The target was the GP-PDE domain-containing protein from Candidatus Wolfebacteria, or possibly one domain of it.

Target sequence: MLDGPENNISTAIMALARGADGLECDILLTKDGHPVAAHDDNLSRISNGHITKKISEMKLEDVIKISLPGGVKINHLRDFLAVAEGSAEKIIFIEIKKINFSNRLIEAVLKEIKAHPSANVVIISFDENILMNFFVKNPNLKVKIGLIIGKISQLMNLEQFLINYDCVLMGWDSERFWTKMLFKIAFNCLAVKKQLKNLDLDRIYTGIASNKKDLEWFKKRGFTKIFSDTMAVIS

Starting minibinder sequence: SLDEELAKYTGGRSPSDFKDEEEYSAYFKEYGEPPSAYIQRMIFALFLLDRSDFSEEERAVFRRDLERLLEEYKR

Backbone model:
């Protein structure tokens, strides 16, 4: 799998063409209620300071006109869903962050998913309330919910999380190098391996593997669902 | 009420009576005949709502949606 660094549709298409089993995008809402793929609401970081407006304060028509360094564009969620709709085995992970959450966002995301019934979608978040909001608003939903483990103490409750959620995502953040060591230590100290003996590992996603050594660390422990932040690991 | 209906699946404990998620998890781990995963998700959703920073309006909408789910399940 590939985790696109800037929520870019061109990168997503390339990852799928190179054999990724799925992709991930971060979703937030425009002023006029359209779900778009972006990590940050504030555009300053990815525009090198040239744009200081927030996506949440702009209309979709203005957001899609933005030209970012390298010719990068901000894409509507529907563009990602359309890419995935042609392949039932490919998974689109839609991450919702607490700072971007609203009932308007849930409704907008569900509307787009309903318009793309062939897309295999998993809603993911660190925030359990966001996930349960998706569950209660669409009980007939083919859309799954997955919990991203954000606290070491949560590693002690994997069995219950797999009852409450369709999948669990855990591991480390490639941007914060110290999280890898903390996760590896916690994995050993909390006897996570013992818990795994009775769990469905196909419902546990791990990452982020930035090199073959990271990939092998997860594989040796029985994990088969592994996120990567580089094309070199996919191939 | 929604709390009372869901308490039937928890051996009489209201979802709001659990101190925290660790106590919640430990209770169901030891529960001899746990309800279906679908019912457990409904119970957990209400447990989380009681601990959320949602507004009264947001809580009311959530509770209404959850009540609809339970009614559909009972049919």
């Amino acid at each position: 799998m590939l985790d696109g660094p800037e929520n870019n549709i061109s990168t997503a298409i390339m990852a799928l063409a190179r054999g990724a089993d799925g992709l991930e995008c971060d979703i937030l809402l425009t002023k006029d209620g359209h779900p778009v793929a972006a990590h940050d609401d504030n555009l300053s970081r990815i525009s090198n300071g040239h744009i200081t407006k927030k996506i949440s304060e702009m209309k979709l028509e203005d957001v899609i006109k933005i030209s970012l360094p390298g010719g990068v564009k901000i894409n509507h969620l529907r563009d990602f869903l359309a890419v995935a709709e042609g392949s039932a085995e490919k998974i689109i992970f839609i991450e919702i962050k607490k700072i971007n959450f609203s009932n308007r966002l849930i409704e907008a995301v569900l509307k787009e998913i309903k318009a793309h019934p062939s897309a295999n979608v998993v809603i993911i978040s660190f925030d359990e309330n966001i996930l349960m909001n998706f569950f209660v608003k669409n009980p007939n939903l083919k859309v799954k919910i997955g919990l991203i483990i954000g606290k070491i103490s949560q590693l002690m409750n994997l069995e219950q999380f797999l009852i409450n959620y369709d999948c669990v995502l855990m591991g480390w953040d490639s941007e914060r190098f110290w999280t890898k060591m903390l996760f590896k230590i916690a994995f050993n100290c909390l006897a996570v391996k013992k818990q795994l003996k009775n769990l469905d590992l196909d419902r546990i996603y791990t990452g982020i593997a930035s090199n073959k050594k990271d990939l092998e660390w997860f594989k040796k422990r029985g994990f088969t669902k592994i996120f990567s932040d580089t094309m070199a690991v996919i191939s | 009420s929604l709390d009372e209906e869901l308490a039937k699946y928890t051996g009489g404990r209201s979802p709001s009576d659990f101190k925290d998620e660790e106590e919640y998890s430990a209770y169901f781990k030891e529960y001899g005949e746990p309800p279906s995963a679908y019912i457990q998700r409904m119970i957990f959703a209400l447990f989380l709502l009681d601990r959320s920073d949602f507004s009264e309006e947001e809580r009311a909408v959530f509770r209404r949606d959850l009540e609809r789910l339970l009614e559909e399940y009972k049919r």

All structures and binding effects described here were predicted by computation, and none was measured in a laboratory.

## Candidate 1: Met42His

Met42His in the binder, compared with the starting design, produced much looser predicted binding. Met42, in the binder's third helix, had rested against the target's Phe135. The variant could not be placed reliably on the target, so its new contacts were unknown. A rigid, polar imidazole was probably a poor substitute for a flexible, nonpolar chain beside that aromatic ring.

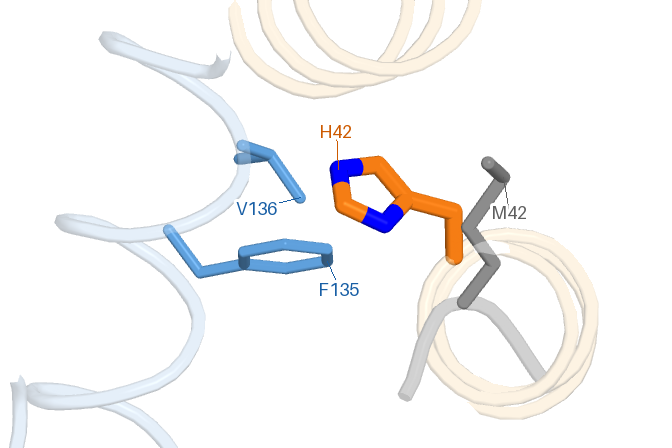
Met42His, overlaid on the earlier design's pose near Phe135 and Val136, with the old side chain gray, the new one orange and target residues blue. Each close-up shows one of several predicted models, with close polar atoms joined by dashes; some don't hold up in repeat predictions, and the text doesn't count them.

## Candidate 2: Gln40Ile

Computed scoring placed Gln40Ile far below the running best, still the starting design. Gln40, also in the third helix, had lain against the target's Ile163. A nonpolar partner for isoleucine might have seemed natural, but no trustworthy arrangement of the complex emerged. Isoleucine branches close to the backbone and may have lacked glutamine's reach and flexibility.

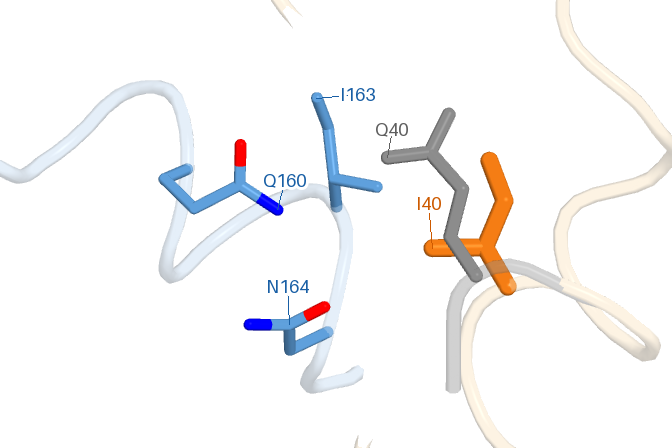
Gln40Ile beside the target's Gln160, Ile163 and Asn164.

## Candidate 3: Tyr38Glu

When Tyr38Glu was modeled, the complex was greatly destabilized. Tyr38 had been another third-helix residue touching the target's Phe135. The variant's position was uncertain, but the replacement removed a broad aromatic surface and offered a negative charge to a nonpolar partner, which plausibly explained the loss.

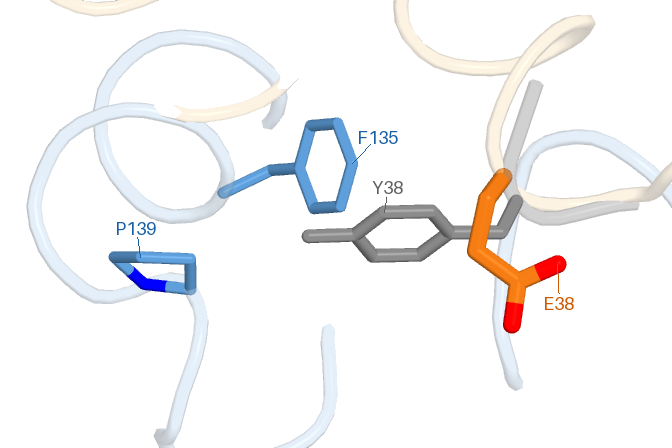
Tyr38Glu, overlaid on the earlier design's pose, near the target's Phe135 and Pro139.

## Candidate 4: Glu21Pro

With Glu21Pro, recognition of the target was expected to continue essentially unaltered. Glu21, in the binder's second helix, had sat near the target's Glu128, another negative charge, whereas proline made no persistent contact. Either the repulsion had cost little or proline brought an offsetting cost of its own. The replacement was not kept.

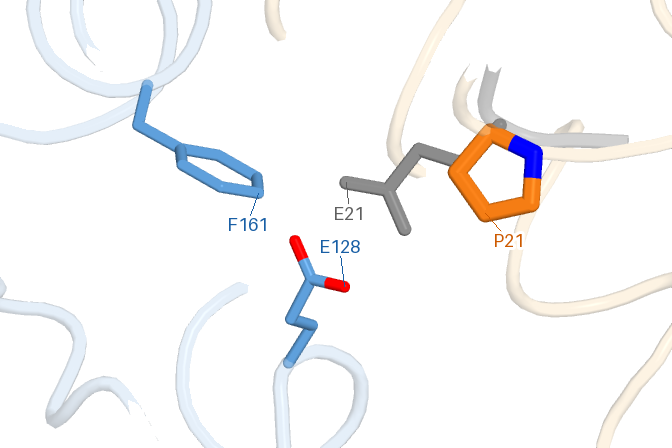
Glu21Pro near the target's Glu128 and Phe161.

## Candidate 5: Asp53Glu

Asp53Glu left the binder's predicted hold on the target looser than that of the running best. Asp53, in the loop between the third and fourth helices, had formed a salt bridge with the target's Lys98, and glutamate formed it too. The contacts therefore did not explain the decline, although the extra methylene may have made the pairing more costly to hold in place.

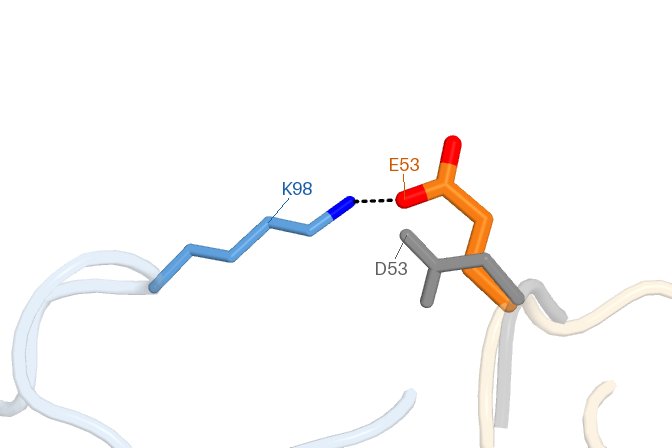
Asp53Glu with the target's Lys98.

## Candidate 6: Arg41Lys

According to the model, Arg41Lys likely diminished binding. From the third helix, Arg41 had leaned on the target's Phe135, Asn164 and Tyr165, hydrogen-bonded to the backbone of Ile163 and Asn164, and formed a salt bridge with Asp166. The lysine variant had no dependable placement. Lysine preserved the charge, but its amine probably could not stand in for the flat guanidinium group, which can engage several acceptors across a wider span.

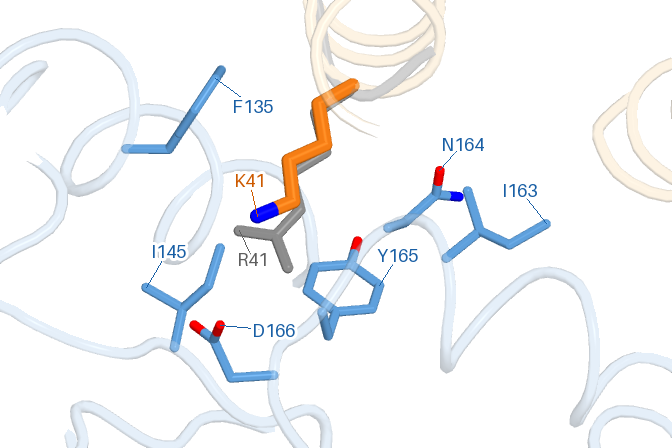
Arg41Lys among the target's Phe135, Ile145, Ile163, Asn164, Tyr165 and Asp166.

## Candidate 7: Glu58Tyr

Glu58Tyr produced predicted binding about equivalent to that of the running best. Glu58, in the binder's fourth helix, had only grazed the target's Asn103. Tyrosine settled against Asn103 and Asn133 and hydrogen-bonded to the latter. These additions brought no clear benefit, perhaps because the polar groups involved were already well served by water. Glu58 stayed.

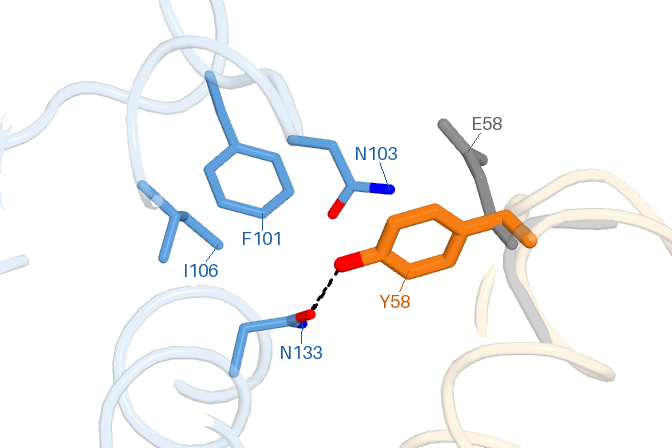
Glu58Tyr near the target's Phe101, Asn103, Ile106 and Asn133.

## Candidate 8: Ser52Gly

Scoring against the target put the predicted binding of Ser52Gly far below the running best. Ser52, in the same binder loop as Asp53, had just brushed the target's Asn129, and the glycine variant yielded no convincing complex. So slight a contact hardly accounted for so large a drop. Glycine may instead have loosened the loop that presented Asp53 and Phe54 to the target.

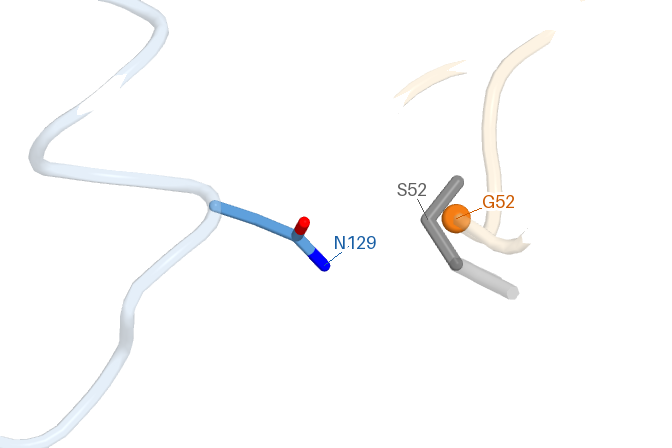
Ser52Gly beside the target's Asn129.

## Candidate 9: Asp65Glu

Modeling Asp65Glu gave a strongly destabilized complex. Asp65, in the fourth helix, had touched the target's Val136 while forming a salt bridge with Lys137. The variant's contacts could not be established. Since the charge was unchanged, the longer side chain was the likely problem, perhaps unable to fit beside Val136 while meeting Lys137.

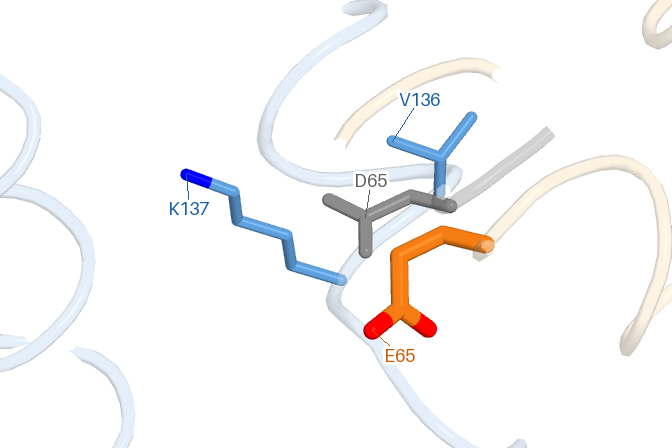
Asp65Glu with the target's Val136 and Lys137.

## Candidate 10: Leu46Trp

Once Leu46Trp was made, predicted recognition of the target improved. Neither leucine nor tryptophan at this third-helix position kept up any contact with the target, but the binder's nearby Leu48 gained one with the target's Met132. The benefit was presumably indirect, with the larger ring perhaps adjusting how the binder's helices sat together. This candidate became the running best, and Trp46 was carried forward.

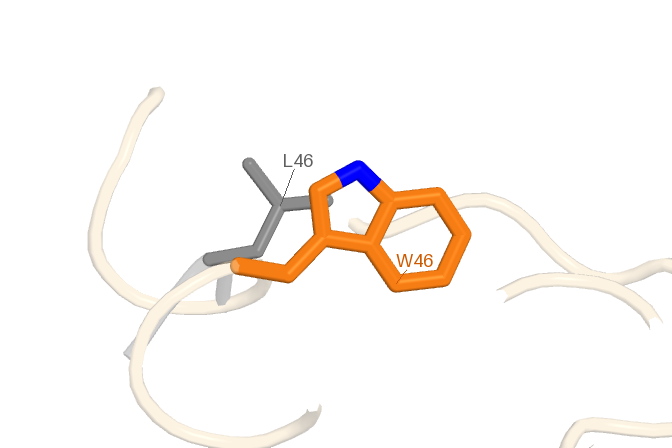
Leu46Trp, with no target residue close enough to be drawn.

## Candidate 11: Phe44Leu

Phe44Leu left the modeled grip on the target weaker than in the new running best. Phe44, in the third helix, had spanned the target's Glu128, Met132 and Asn164. Leucine kept Met132 and Asn164 and touched Tyr165, but lost Glu128. The binder's Arg41 also lost its hydrogen bond to the backbone of the target's Ile163, suggesting that the aromatic ring had both filled space and helped position a neighbor.

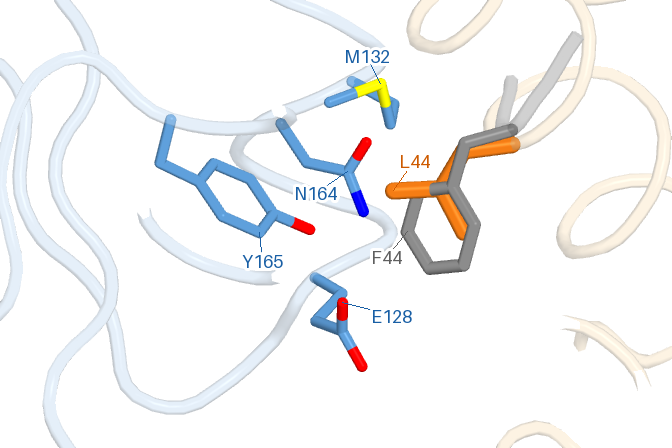
Phe44Leu among the target's Glu128, Met132, Asn164 and Tyr165.

## Candidate 12: Leu69Tyr

The model indicated that Leu69Tyr likely weakened binding severely. Leu69, in the fourth helix, had nestled against the target's Phe135, Val136 and Pro139, a nonpolar patch at the end of a helix. With tyrosine, the binder's placement became doubtful. The long, rigid ring and its hydroxyl probably fitted that patch less well than compact leucine.

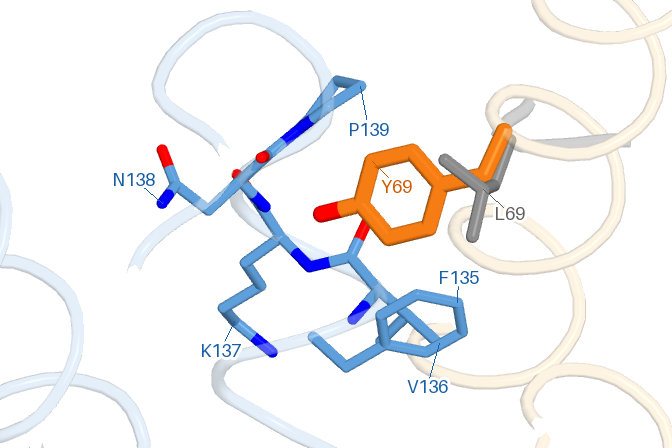
Leu69Tyr, overlaid on the earlier design's pose, beside the target's Phe135, Val136, Lys137, Asn138 and Pro139.

## Candidate 13: Ala45Val

Ala45Val, compared with the running best, produced far looser computed binding. The methyl group of Ala45, in the third helix, had met the target's Met132. No reliable complex was found with valine. Alanine often sits where helices approach closely, and even this modest increase in bulk may have held the surfaces apart.

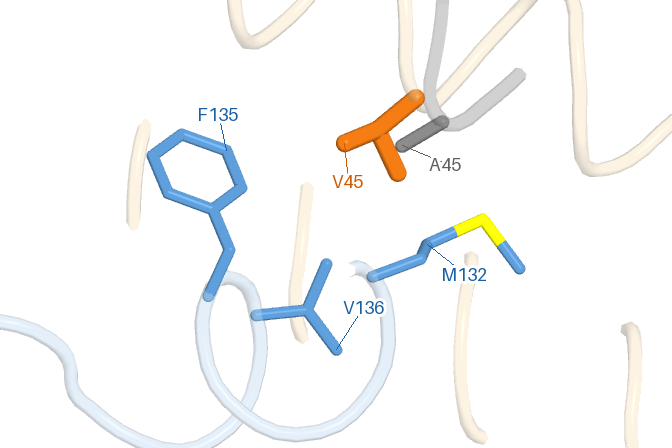
Ala45Val facing the target's Met132, Phe135 and Val136.

## Candidate 14: Ala45Met

Computed scoring placed Ala45Met well beneath the running best, by a wide margin. Again alanine's contact with the target's Met132 gave way to an unresolved complex. Methionine is unbranched and flexible, so valine's branching was unlikely to be the whole explanation. The two results together suggested a shortage of room.

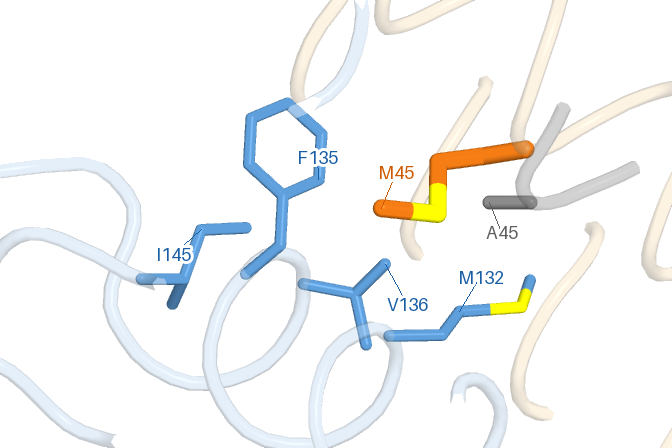
Ala45Met facing the target's Met132, Phe135, Val136 and Ile145.

## Candidate 15: Asp65Arg

When Asp65Arg was modeled, the complex lost a great deal of stability. Aspartate had touched the target's Val136 and paired with Lys137, while the arginine variant could not be positioned with any certainty. A positive charge would be expected to repel Lys137. Yet glutamate had also fared badly, so the site apparently called for a short side chain as well as a suitable charge.

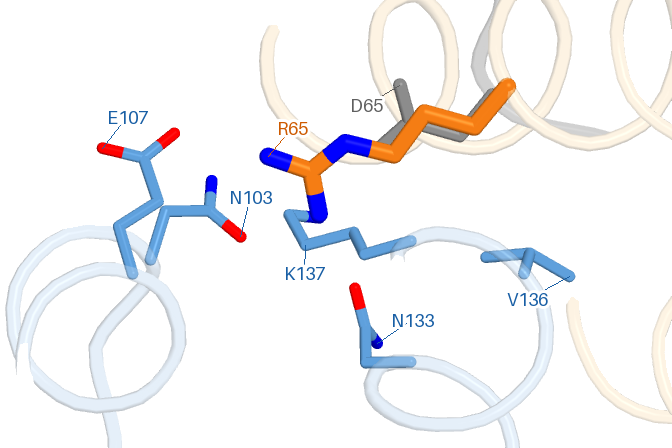
Asp65Arg, overlaid on the earlier design's pose, near the target's Asn103, Glu107, Asn133, Val136 and Lys137.

## Candidate 16: Ser25Arg

With Ser25Arg, recognition of the target was predicted to improve greatly. In the running best, Ser25 of the second helix had touched the target's Gln160 and hydrogen-bonded to Asn157. Arginine lay along Asn157, Gln160 and Phe161, hydrogen-bonded to Gln160 and Asn164, and reached Glu128 to form a salt bridge. Its backbone also bonded to Gln160.

Elsewhere, the binder's Lys29 gained hydrogen bonds to the target's Asn157 and the backbone of Met156, and Leu48 gained contact with the target's Asn129. Arginine's length and charge apparently let it engage two target helices at once. Arg25 joined Trp46 in the new running best.

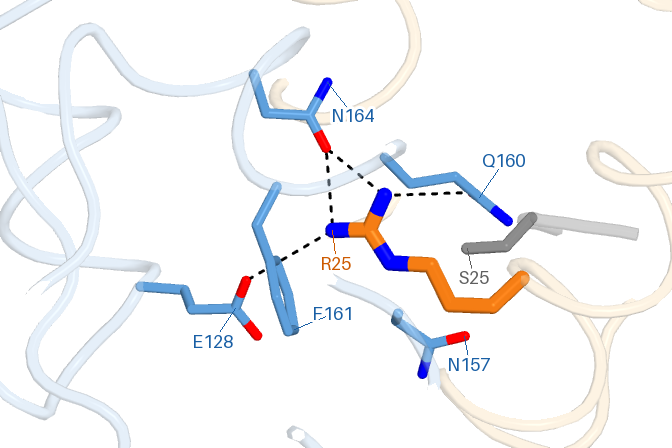
Ser25Arg among the target's Glu128, Asn157, Gln160, Phe161 and Asn164.

## Candidate 17: Leu48Tyr

Leu48Tyr left the binder's predicted hold much looser than that of the running best. Leu48, in the third helix, had covered the target's Glu128, Asn129 and Met132. Tyrosine kept the first two and hydrogen-bonded to Glu128, but lost Met132. Meanwhile the binder's Arg25 lost its salt bridge with Glu128 and its hydrogen bonds to Gln160. Tyrosine may have competed for Glu128, gaining a bond at the expense of a more valuable network.

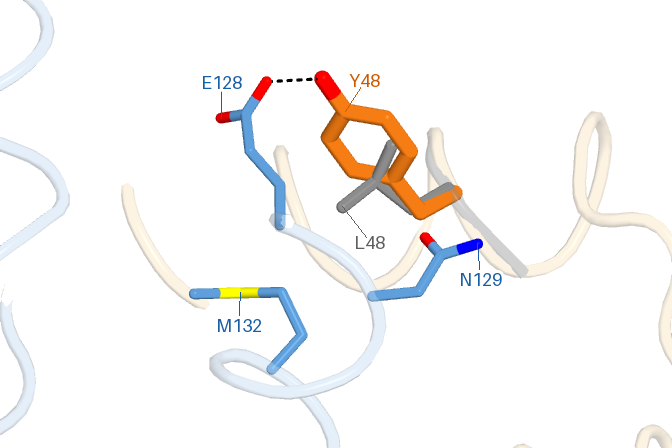
Leu48Tyr beside the target's Glu128, Asn129 and Met132.

## The best design

The best design was candidate 16, carrying Leu46Trp and Ser25Arg. Its predicted binding was far better than that of the starting design, and its interface was modeled with confidence.

Final minibinder sequence: SLDEELAKYTGGRSPSDFKDEEEYRAYFKEYGEPPSAYIQRMIFAWFLLDRSDFSEEERAVFRRDLERLLEEYKR

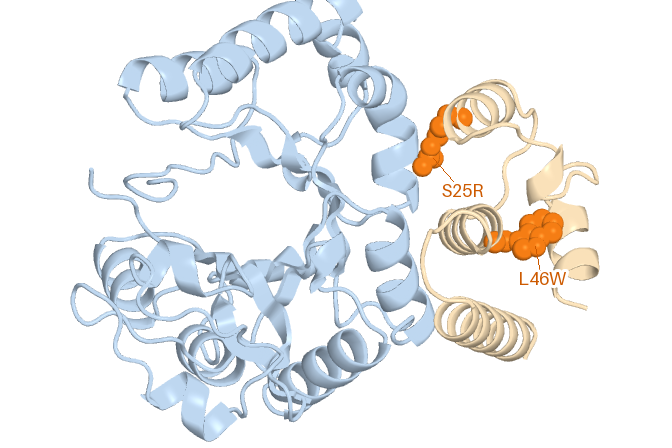
The whole final complex, with the target pale blue, the binder pale orange and the side chains that differ from the start as orange spheres.

## What the target wanted from a binder

The predictions favored close nonpolar coverage of the target's Met132, Phe135, Val136 and Pro139. On the binder, this meant Tyr38 and Met42 against Phe135, an aromatic Phe44, a small Ala45, and leucines at positions 48 and 69. The binder's Phe54, Phe62 and Leu66 also lined the interface but were never varied. Tryptophan was favored at position 46, seemingly for indirect support.

Around that core, the predictions favored polar side chains of particular shape and reach. The binder's Arg25 linked the target's Glu128 with Gln160 and Asn164, while Arg41 engaged Asp166 and the backbone just before it. Short aspartates at binder positions 53 and 65 suited the target's Lys98 and Lys137. Gln40 and Ser52 were worth preserving, whereas positions 21 and 58 each tolerated the replacement tried.

The models argued against adding bulk at binder positions 45, 48 and 69, putting histidine or glutamate against the target's Phe135, introducing glycine at binder position 52, and treating side chains of the same charge as interchangeable. An added hydrogen bond was no guarantee of better predicted binding, especially when it came at the cost of those already in place.